Researcher: The target is an ester cyclase from Actinomycetes, with this sequence: MKDLVVQMISLLSDLVCTIDVGPLVDGDHVVVRWVATGHYGGGMPGAGAPVGREMTFHGTGILRIANDRVIEYWLNADTLDLMTQLPVGAG

The starting binder is a nanobody: QVQLQESGGGLVQAGGSLRLSCAASGSDISDYPVGWYRQAPGKEREFVAGIDPFGSTLYADSVKGRFTISRDNDTVYLQMNSLKPEDTAVYYCAALVPSEEKDPRMTLYWGQGTQVTVSS

Predicted starting complex, target first:
Amino acid sequence: MKDLVVQMISLLSDLVCTIDVGPLVDGDHVVVRWVATGHYGGGMPGAGAPVGREMTFHGTGILRIANDRVIEYWLNADTLDLMTQLPVGAG
Amino acid sequence: QVQLQESGGGLVQAGGSLRLSCAASGSDISDYPVGWYRQAPGKEREFVAGIDPFGSTLYADSVKGRFTISRDNDTVYLQMNSLKPEDTAVYYCAALVPSEEKDPRMTLYWGQGTQVTVSS
């Protein structure tokens, strides 16, 4: 599994990400607890899905920084919370 | 493309138990979230329980303490205990996975459903 969090973010348009906790910094590592909010409408194939539903989910990122770039990261998110917000009409 | 097949539904008396299974083929779902949903006649499909790839679970309030979701690689189970007539519904397995071919975006893939009927 590669970047499940990144794949799930692709379901949202006009994504806004804010920080709930952090940034917490120790050396070259940064930790943030974030909340992402956007609208469903960009990622799910099929007719009949509600477009424009606001969706919100939370996650945590650990980022390793070198030369002002993220060179390594670990992302976890509340993926089941996002799943329960998806439209459940038959495809 | 992933294909999901539910089994284990049936008729049971109130207070009884059933164990539903959801088997995946066509693609590996072990790295993705999977859930059980249900739809009673005349009602909208509703979330029942879900499990992520790391074993975290989430339950609808109406089933907490009675239902247990678990997974073994590409098979997801729903153990349903202390069943009530209001649990009567068609139960669907759903997996949130990327499209296989040329679309990397994720979608919900649904099984065909299995009927659960709880008699009073």

Where does it sit?

Modeller: It covers helical target residues, including L4, M8, L80, M83 and L86, and loop residues such as G43, M44 and V88. The binder's CDR1 and CDR2 meet M1, L4 and L80. Its CDR3 supplies hydrophobic contacts through L96, M106 and L108, while its framework reaches target T84 and V88. Numbering is sequential along each chain, not by an antibody scheme. Every structure and effect here comes from a model's prediction and assessment of the interface, not from measurement.

Researcher: The first trial changes the binder's CDR3: D to P at position 103, R to T at position 105 and T to K at position 107. What happens?

Modeller: The calculation is about indifferent, so the starting design remains the running best. Binder R105 lies against target G42 and G43 and hydrogen-bonds to the G42 backbone. Threonine gives that up, binder M106 loses target L4, and neither P103 nor K107 finds a lasting partner. The lost contacts may therefore matter little.

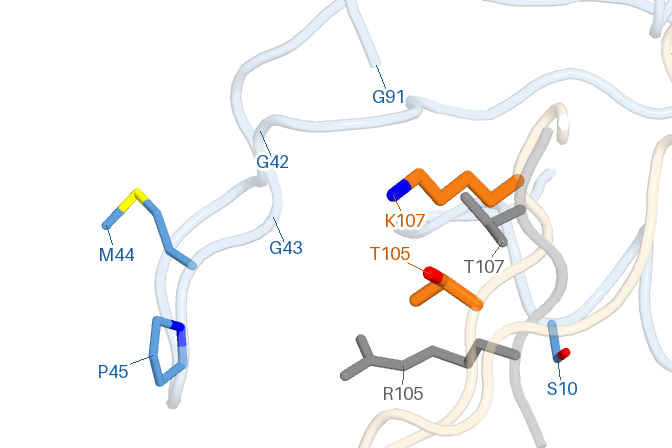
R to T at position 105 and T to K at position 107 near target G42 to P45, with old side chains gray, new ones orange and target residues blue. Dashes in these pictures mark polar contacts in a single prediction; the text follows the consensus of the predictions, so the two can differ.

Researcher: What about G to A at position 35, in CDR1, with A to E at position 94, in CDR3?

Modeller: The pair is disfavored. Both original residues are small and just graze target M83, and the variant has no reliable placement. Added bulk or charge beside that methionine may be the trouble.

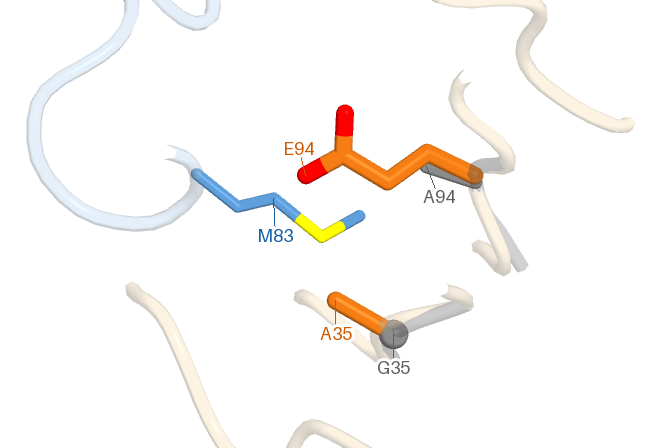
G to A at position 35 and A to E at position 94 beside target M83, overlaid on the earlier pose.

Researcher: And D to V at position 31 with S to V at position 99?

Modeller: The calculation disfavors them. In the running best, D31 of CDR1 rests on target M1, while S99 of CDR3 has no regular partner. The variant's position is uncertain, so its contacts offer no explanation.

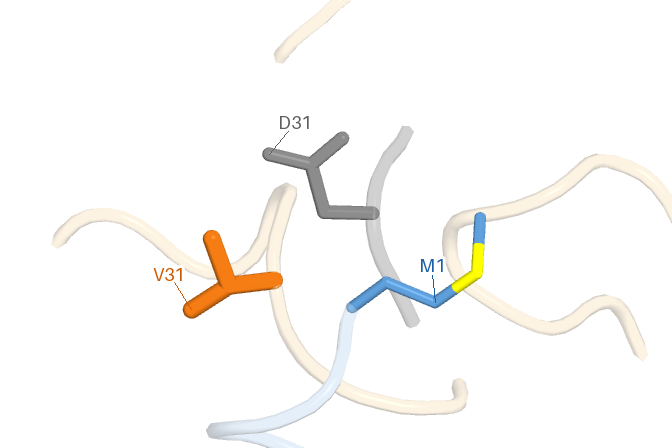
D to V at position 31, with target M1.

Researcher: How about D to G at position 31, G to R at position 35 and P to L at position 53?

Modeller: That set is disfavored. Binder D31 and P53 both touch target M1, and P53 also meets L4. The substitutions alter those residues and put a long, charged side chain near target M83. Any of them could account for the lack of a settled pose.

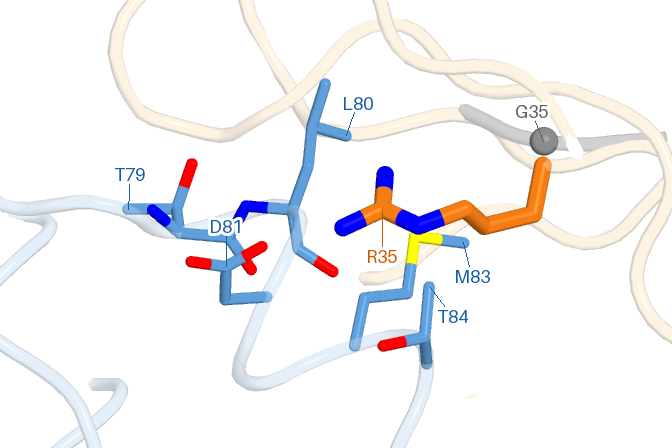
G to R at position 35, superimposed on the earlier pose near target L80, M83 and T84.

Researcher: What does I to P at position 51 do alone?

Modeller: It is disfavored by the calculation. This CDR2 isoleucine only brushes target L80, yet the proline variant cannot be placed with confidence. Proline removes a backbone hydrogen-bond donor and restricts the chain, so it may distort the start of the loop.

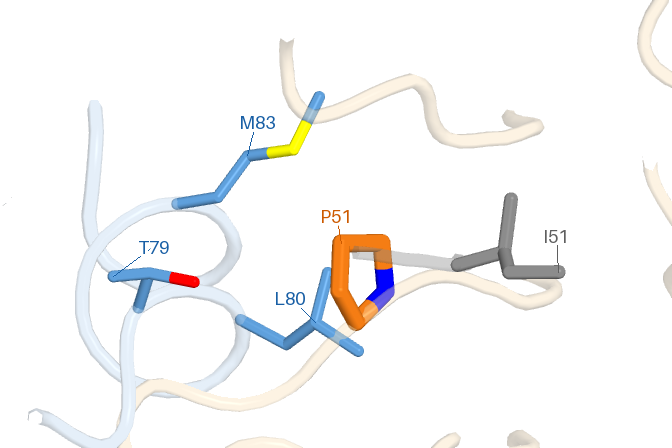
I to P at position 51, laid onto the earlier pose beside target T79, L80 and M83.

Researcher: Take I to F at position 51, P to L at position 53 and T to F at position 107.

Modeller: Together they are disfavored. Binder I51 and T107 make glancing contact with target L80 and M44 respectively, and P53 sits against target M1 and L4. Larger hydrophobic residues yield no dependable pose, perhaps because they do not fit, though none can be singled out.

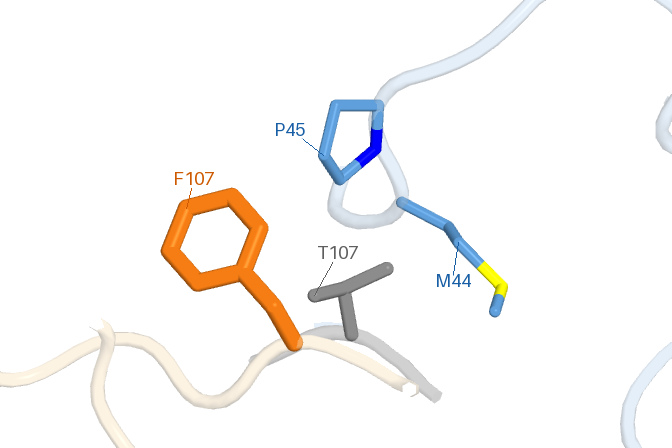
T to F at position 107 near target M44 and P45, overlaid on the earlier pose.

Researcher: What of G to F at position 50, D to Y at position 52 and P to S at position 98?

Modeller: The calculation disfavors this variant. Binder G50 and D52 face target L80, and P98 skims target Q7. Two new aromatic rings in CDR2 could crowd L80, but without a trustworthy pose that is only an inference.

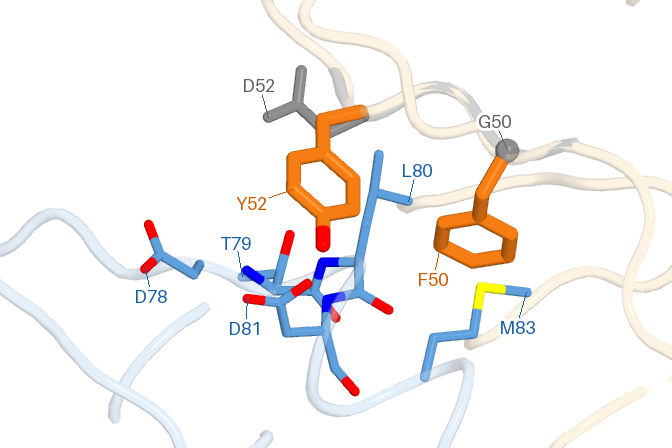
G to F at position 50 and D to Y at position 52, set on the earlier pose near target T79 and L80.

Researcher: Next are V to I at position 34, D to E at position 52 and L to F at position 108, one in each CDR.

Modeller: These are favored, and all three enter the running best. F108 keeps the leucine's contacts with target M44, M83 and L86, adds G46, A47 and P87, and forms a backbone-to-backbone hydrogen bond with P45. Its broad ring seems to suit the space between helix and loops. E52, one carbon longer than aspartate, still lies against target L80 but now hydrogen-bonds to T79 and to the backbone of both. I34, like the valine, only grazes target M83.

The pose also shifts. Binder P33 moves from target L4 to T79, and binder Y37 meets M83 and hydrogen-bonds to its backbone. Binder P53 and F54 lose target L4 and M1 respectively. The credit cannot be divided among the substitutions.

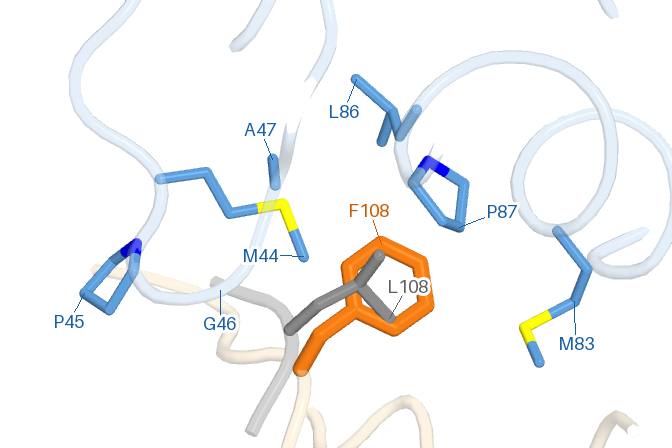
L to F at position 108 among target M44 to A47, M83, L86 and P87.

Researcher: On that design, what does R to T at position 105 do?

Modeller: It is neither favored nor disfavored, so arginine stays. R105 now only skims target G42 and G43, and threonine is just as tenuous against Q7 and L11. Trading marginal contacts apparently costs little.

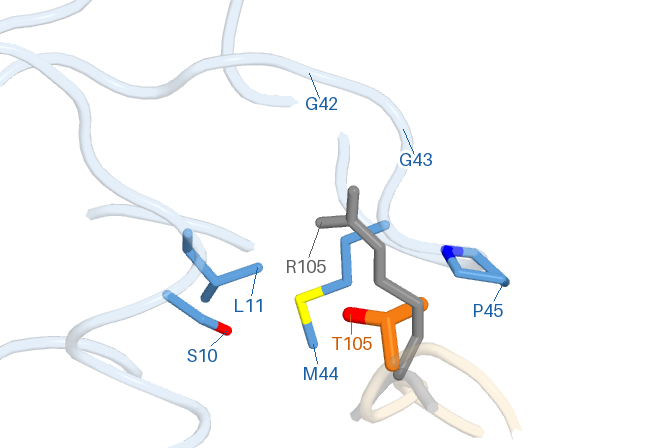
R to T at position 105, with target L11, G42 and G43.

Researcher: And G to D at position 50 with F to Y at position 108?

Modeller: They are strongly disfavored, and no reliable pose emerges. Tyrosine adds a hydroxyl to a ring surrounded by target M44, M83, L86 and P87, while aspartate brings charge near target L80. Either polar group could be costly in such nonpolar surroundings.

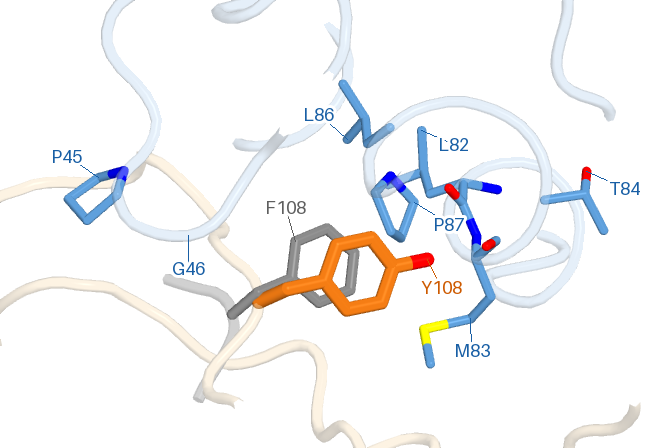
F to Y at position 108, overlaid on the earlier pose among target P45, M83, L86 and P87.

Researcher: What follows from P to L at position 98 and M to Q at position 106, both in CDR3?

Modeller: The calculation disfavors the pair. Position 98 trades target L4 for Q7. Q106 keeps the methionine's contacts with target Q7, M8 and M44 and gains a hydrogen bond to the L4 backbone, but loses L11. Elsewhere, binder Y37 and F47 stop packing against target M83, and E52 loses a hydrogen bond to T79. The new bond seems not to repay those losses.

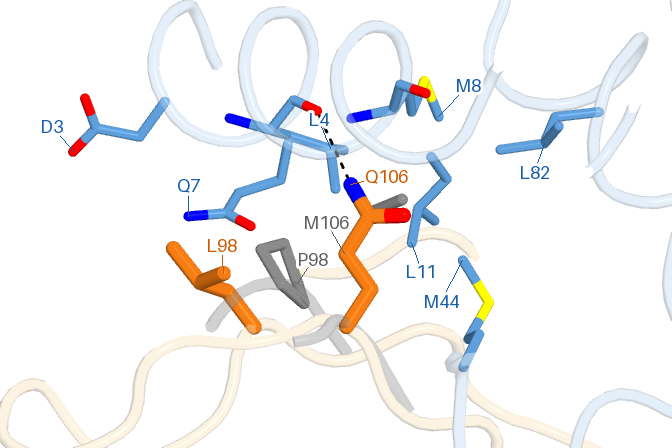
P to L at position 98 and M to Q at position 106 near target L4, Q7, M8 and L11.

Researcher: How does T to R at position 107 fare?

Modeller: It is favored and joins the running best. Both residues lie against target P45, and the contacts do not explain the gain. Some even disappear: binder E52's bond to the T79 backbone, L96's contact with target L82, and a backbone hydrogen bond from S99 to target Q7.

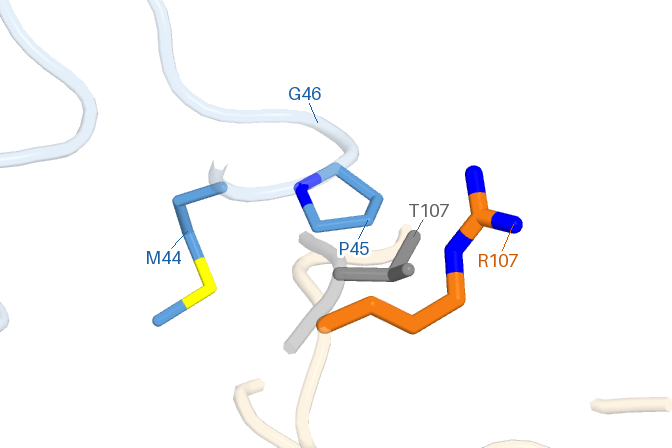
T to R at position 107 beside target M44, P45 and G46.

Researcher: Consider V to L at position 97, K to D at position 102 and P to E at position 104.

Modeller: The calculation has no real preference, and none is kept. These CDR3 positions hold no persistent contact before or after, which may be why even a charge reversal is tolerated.

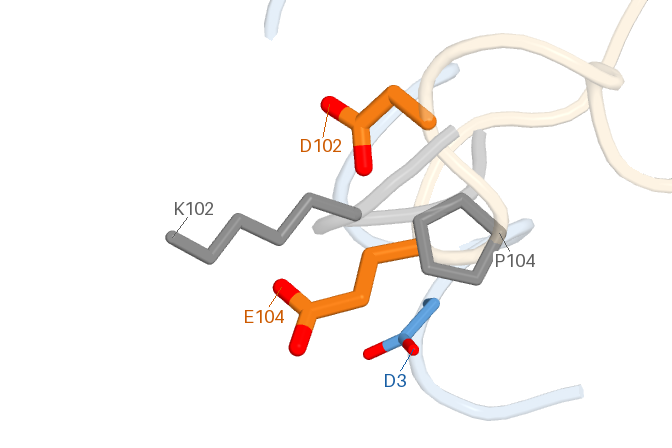
K to D at position 102 and P to E at position 104, with target D3.

Researcher: What about Y to W at position 32, L to E at position 96 and R to W at position 105?

Modeller: That combination is heavily disfavored. Binder L96 nestles against target L4 and M83, whereas glutamate meets M44 and L82, a plausibly poor setting for a charge. W32 loses a faint touch on target M1, and W105 replaces packing against Q7 with a backbone hydrogen bond. Binder P104 gains target P45, but E52 loses its bond to the L80 backbone. The cause is not isolated.

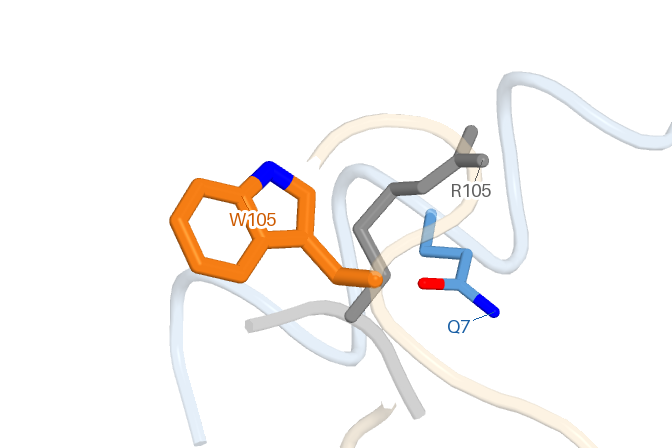
R to W at position 105 beside target Q7.

Researcher: And P to E at position 104 by itself?

Modeller: The result is essentially level, so the running best stands. Proline has no stable partner and glutamate scarcely reaches target M1, consistent with a position at the edge of the interface.

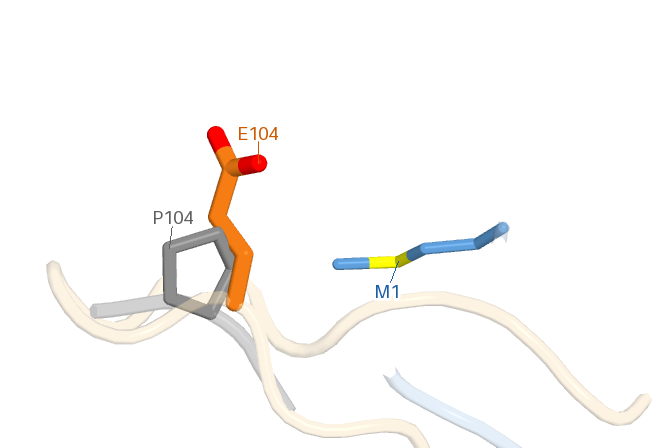
P to E at position 104, with target M1.

Researcher: How do Y to I at position 32, P to T at position 33 and R to I at position 107 compare?

Modeller: They are disfavored by a wide margin, which the contacts do not explain. I32 loses only a light touch on target M1, T33 keeps target T79 and M83 while adding a hydrogen bond to T79, and I107 still meets P45. Binder E52, L96 and M106 even gain contacts. Losing the proline's rigidity or the arginine could matter.

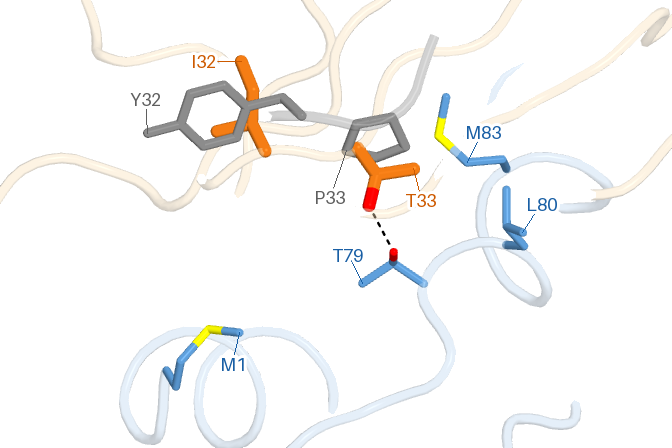
Y to I at position 32 and P to T at position 33 near target M1, T79 and M83.

Researcher: Then I to N at position 51, L to P at position 58 and R to P at position 107?

Modeller: The calculation strongly disfavors them. N51 loses a slight contact with target L80, P58 still touches L80, and P107 hardly reaches target P45. Binder F108 loses target A47 and M106 its backbone bond to Q7, although L96 and P104 pick up target L82 and Q7. The prolines may disturb the backbone that presents CDR2 and CDR3.

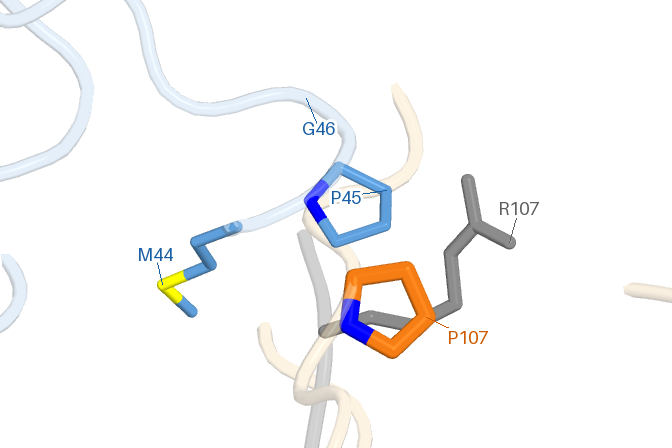
R to P at position 107 beside target M44, P45 and G46.

Researcher: What happens with D to S at position 28, in CDR1, plus P to E at position 104?

Modeller: The pair is favored and is carried into the running best. Neither position has a sustained target contact before or after, so the interface gives no reason. Since E104 alone changes little, the gain appears to need S28, either by itself or with E104.

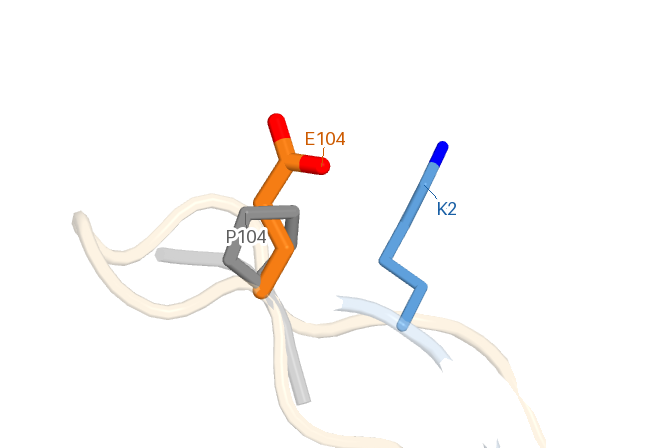
P to E at position 104, with target K2.

Researcher: And G to I at position 35?

Modeller: It is sharply disfavored. Glycine just touches target M83, and the isoleucine variant finds no convincing pose. Alanine and arginine here also belong to disfavored variants, but this trial isolates the position and suggests there is little room for a side chain.

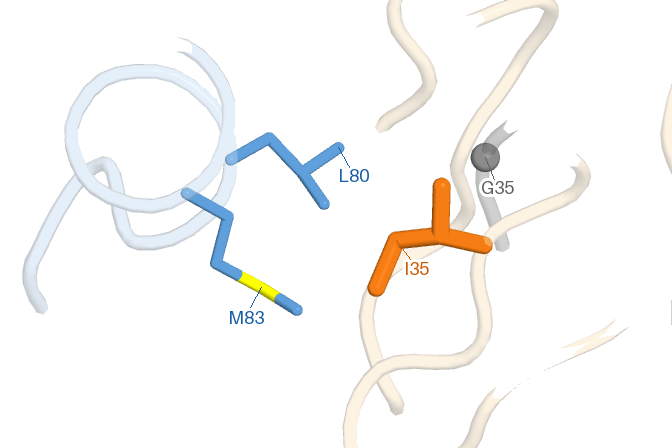
G to I at position 35, laid onto the earlier pose near target L80 and M83.

Researcher: Which design is best overall?

Modeller: It is this one: QVQLQESGGGLVQAGGSLRLSCAASGSSISDYPIGWYRQAPGKEREFVAGIEPFGSTLYADSVKGRFTISRDNDTVYLQMNSLKPEDTAVYYCAALVPSEEKDERMRFYWGQGTQVTVSS

It carries S28, I34, E52, E104, R107 and F108. The calculation strongly favors it over the start, and its interface is predicted with confidence.

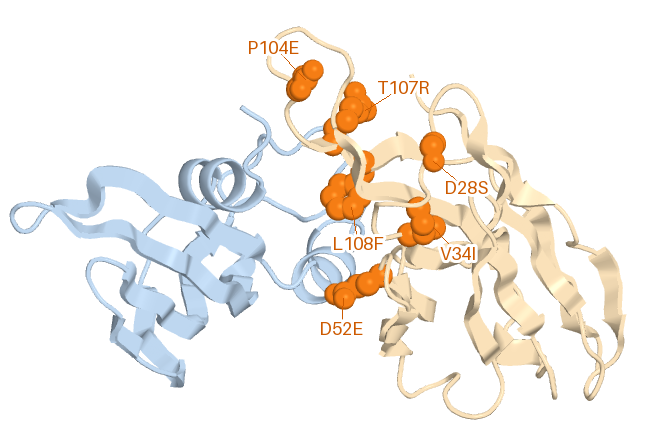
The whole final complex, with the target pale blue, the binder pale orange and side chains that differ from the start as orange spheres.

Researcher: What does this target want from a binder?

Modeller: The predictions favor a hydrophobic center around target M83. Binder F108 bridges that helix and the neighboring loops, with leucine at 96 and proline at 33 alongside. Glutamate at 52 hydrogen-bonds to target T79 and the L80 backbone, and binder L58 covers L80. F108 and E52 are favored as a set with I34, whereas arginine at 107, against target P45, is favored on its own. Binder M106 reaches target L4 and Q7, and framework residues Y37, E44, R45, F47 and W110 line the target stretch from M83 to A90. Serine at 28, paired with E104, is favored without a lasting contact.

Position 105 tolerates threonine, and 97, 102 and 104 also accept change. The predictions favor keeping glycine at 35 and avoiding proline at 51. Less certainly, because the evidence comes from combined substitutions, they disfavor bulk or charge at 50 and more polar side chains at 96, 106 and 108, even where a new hydrogen bond appears.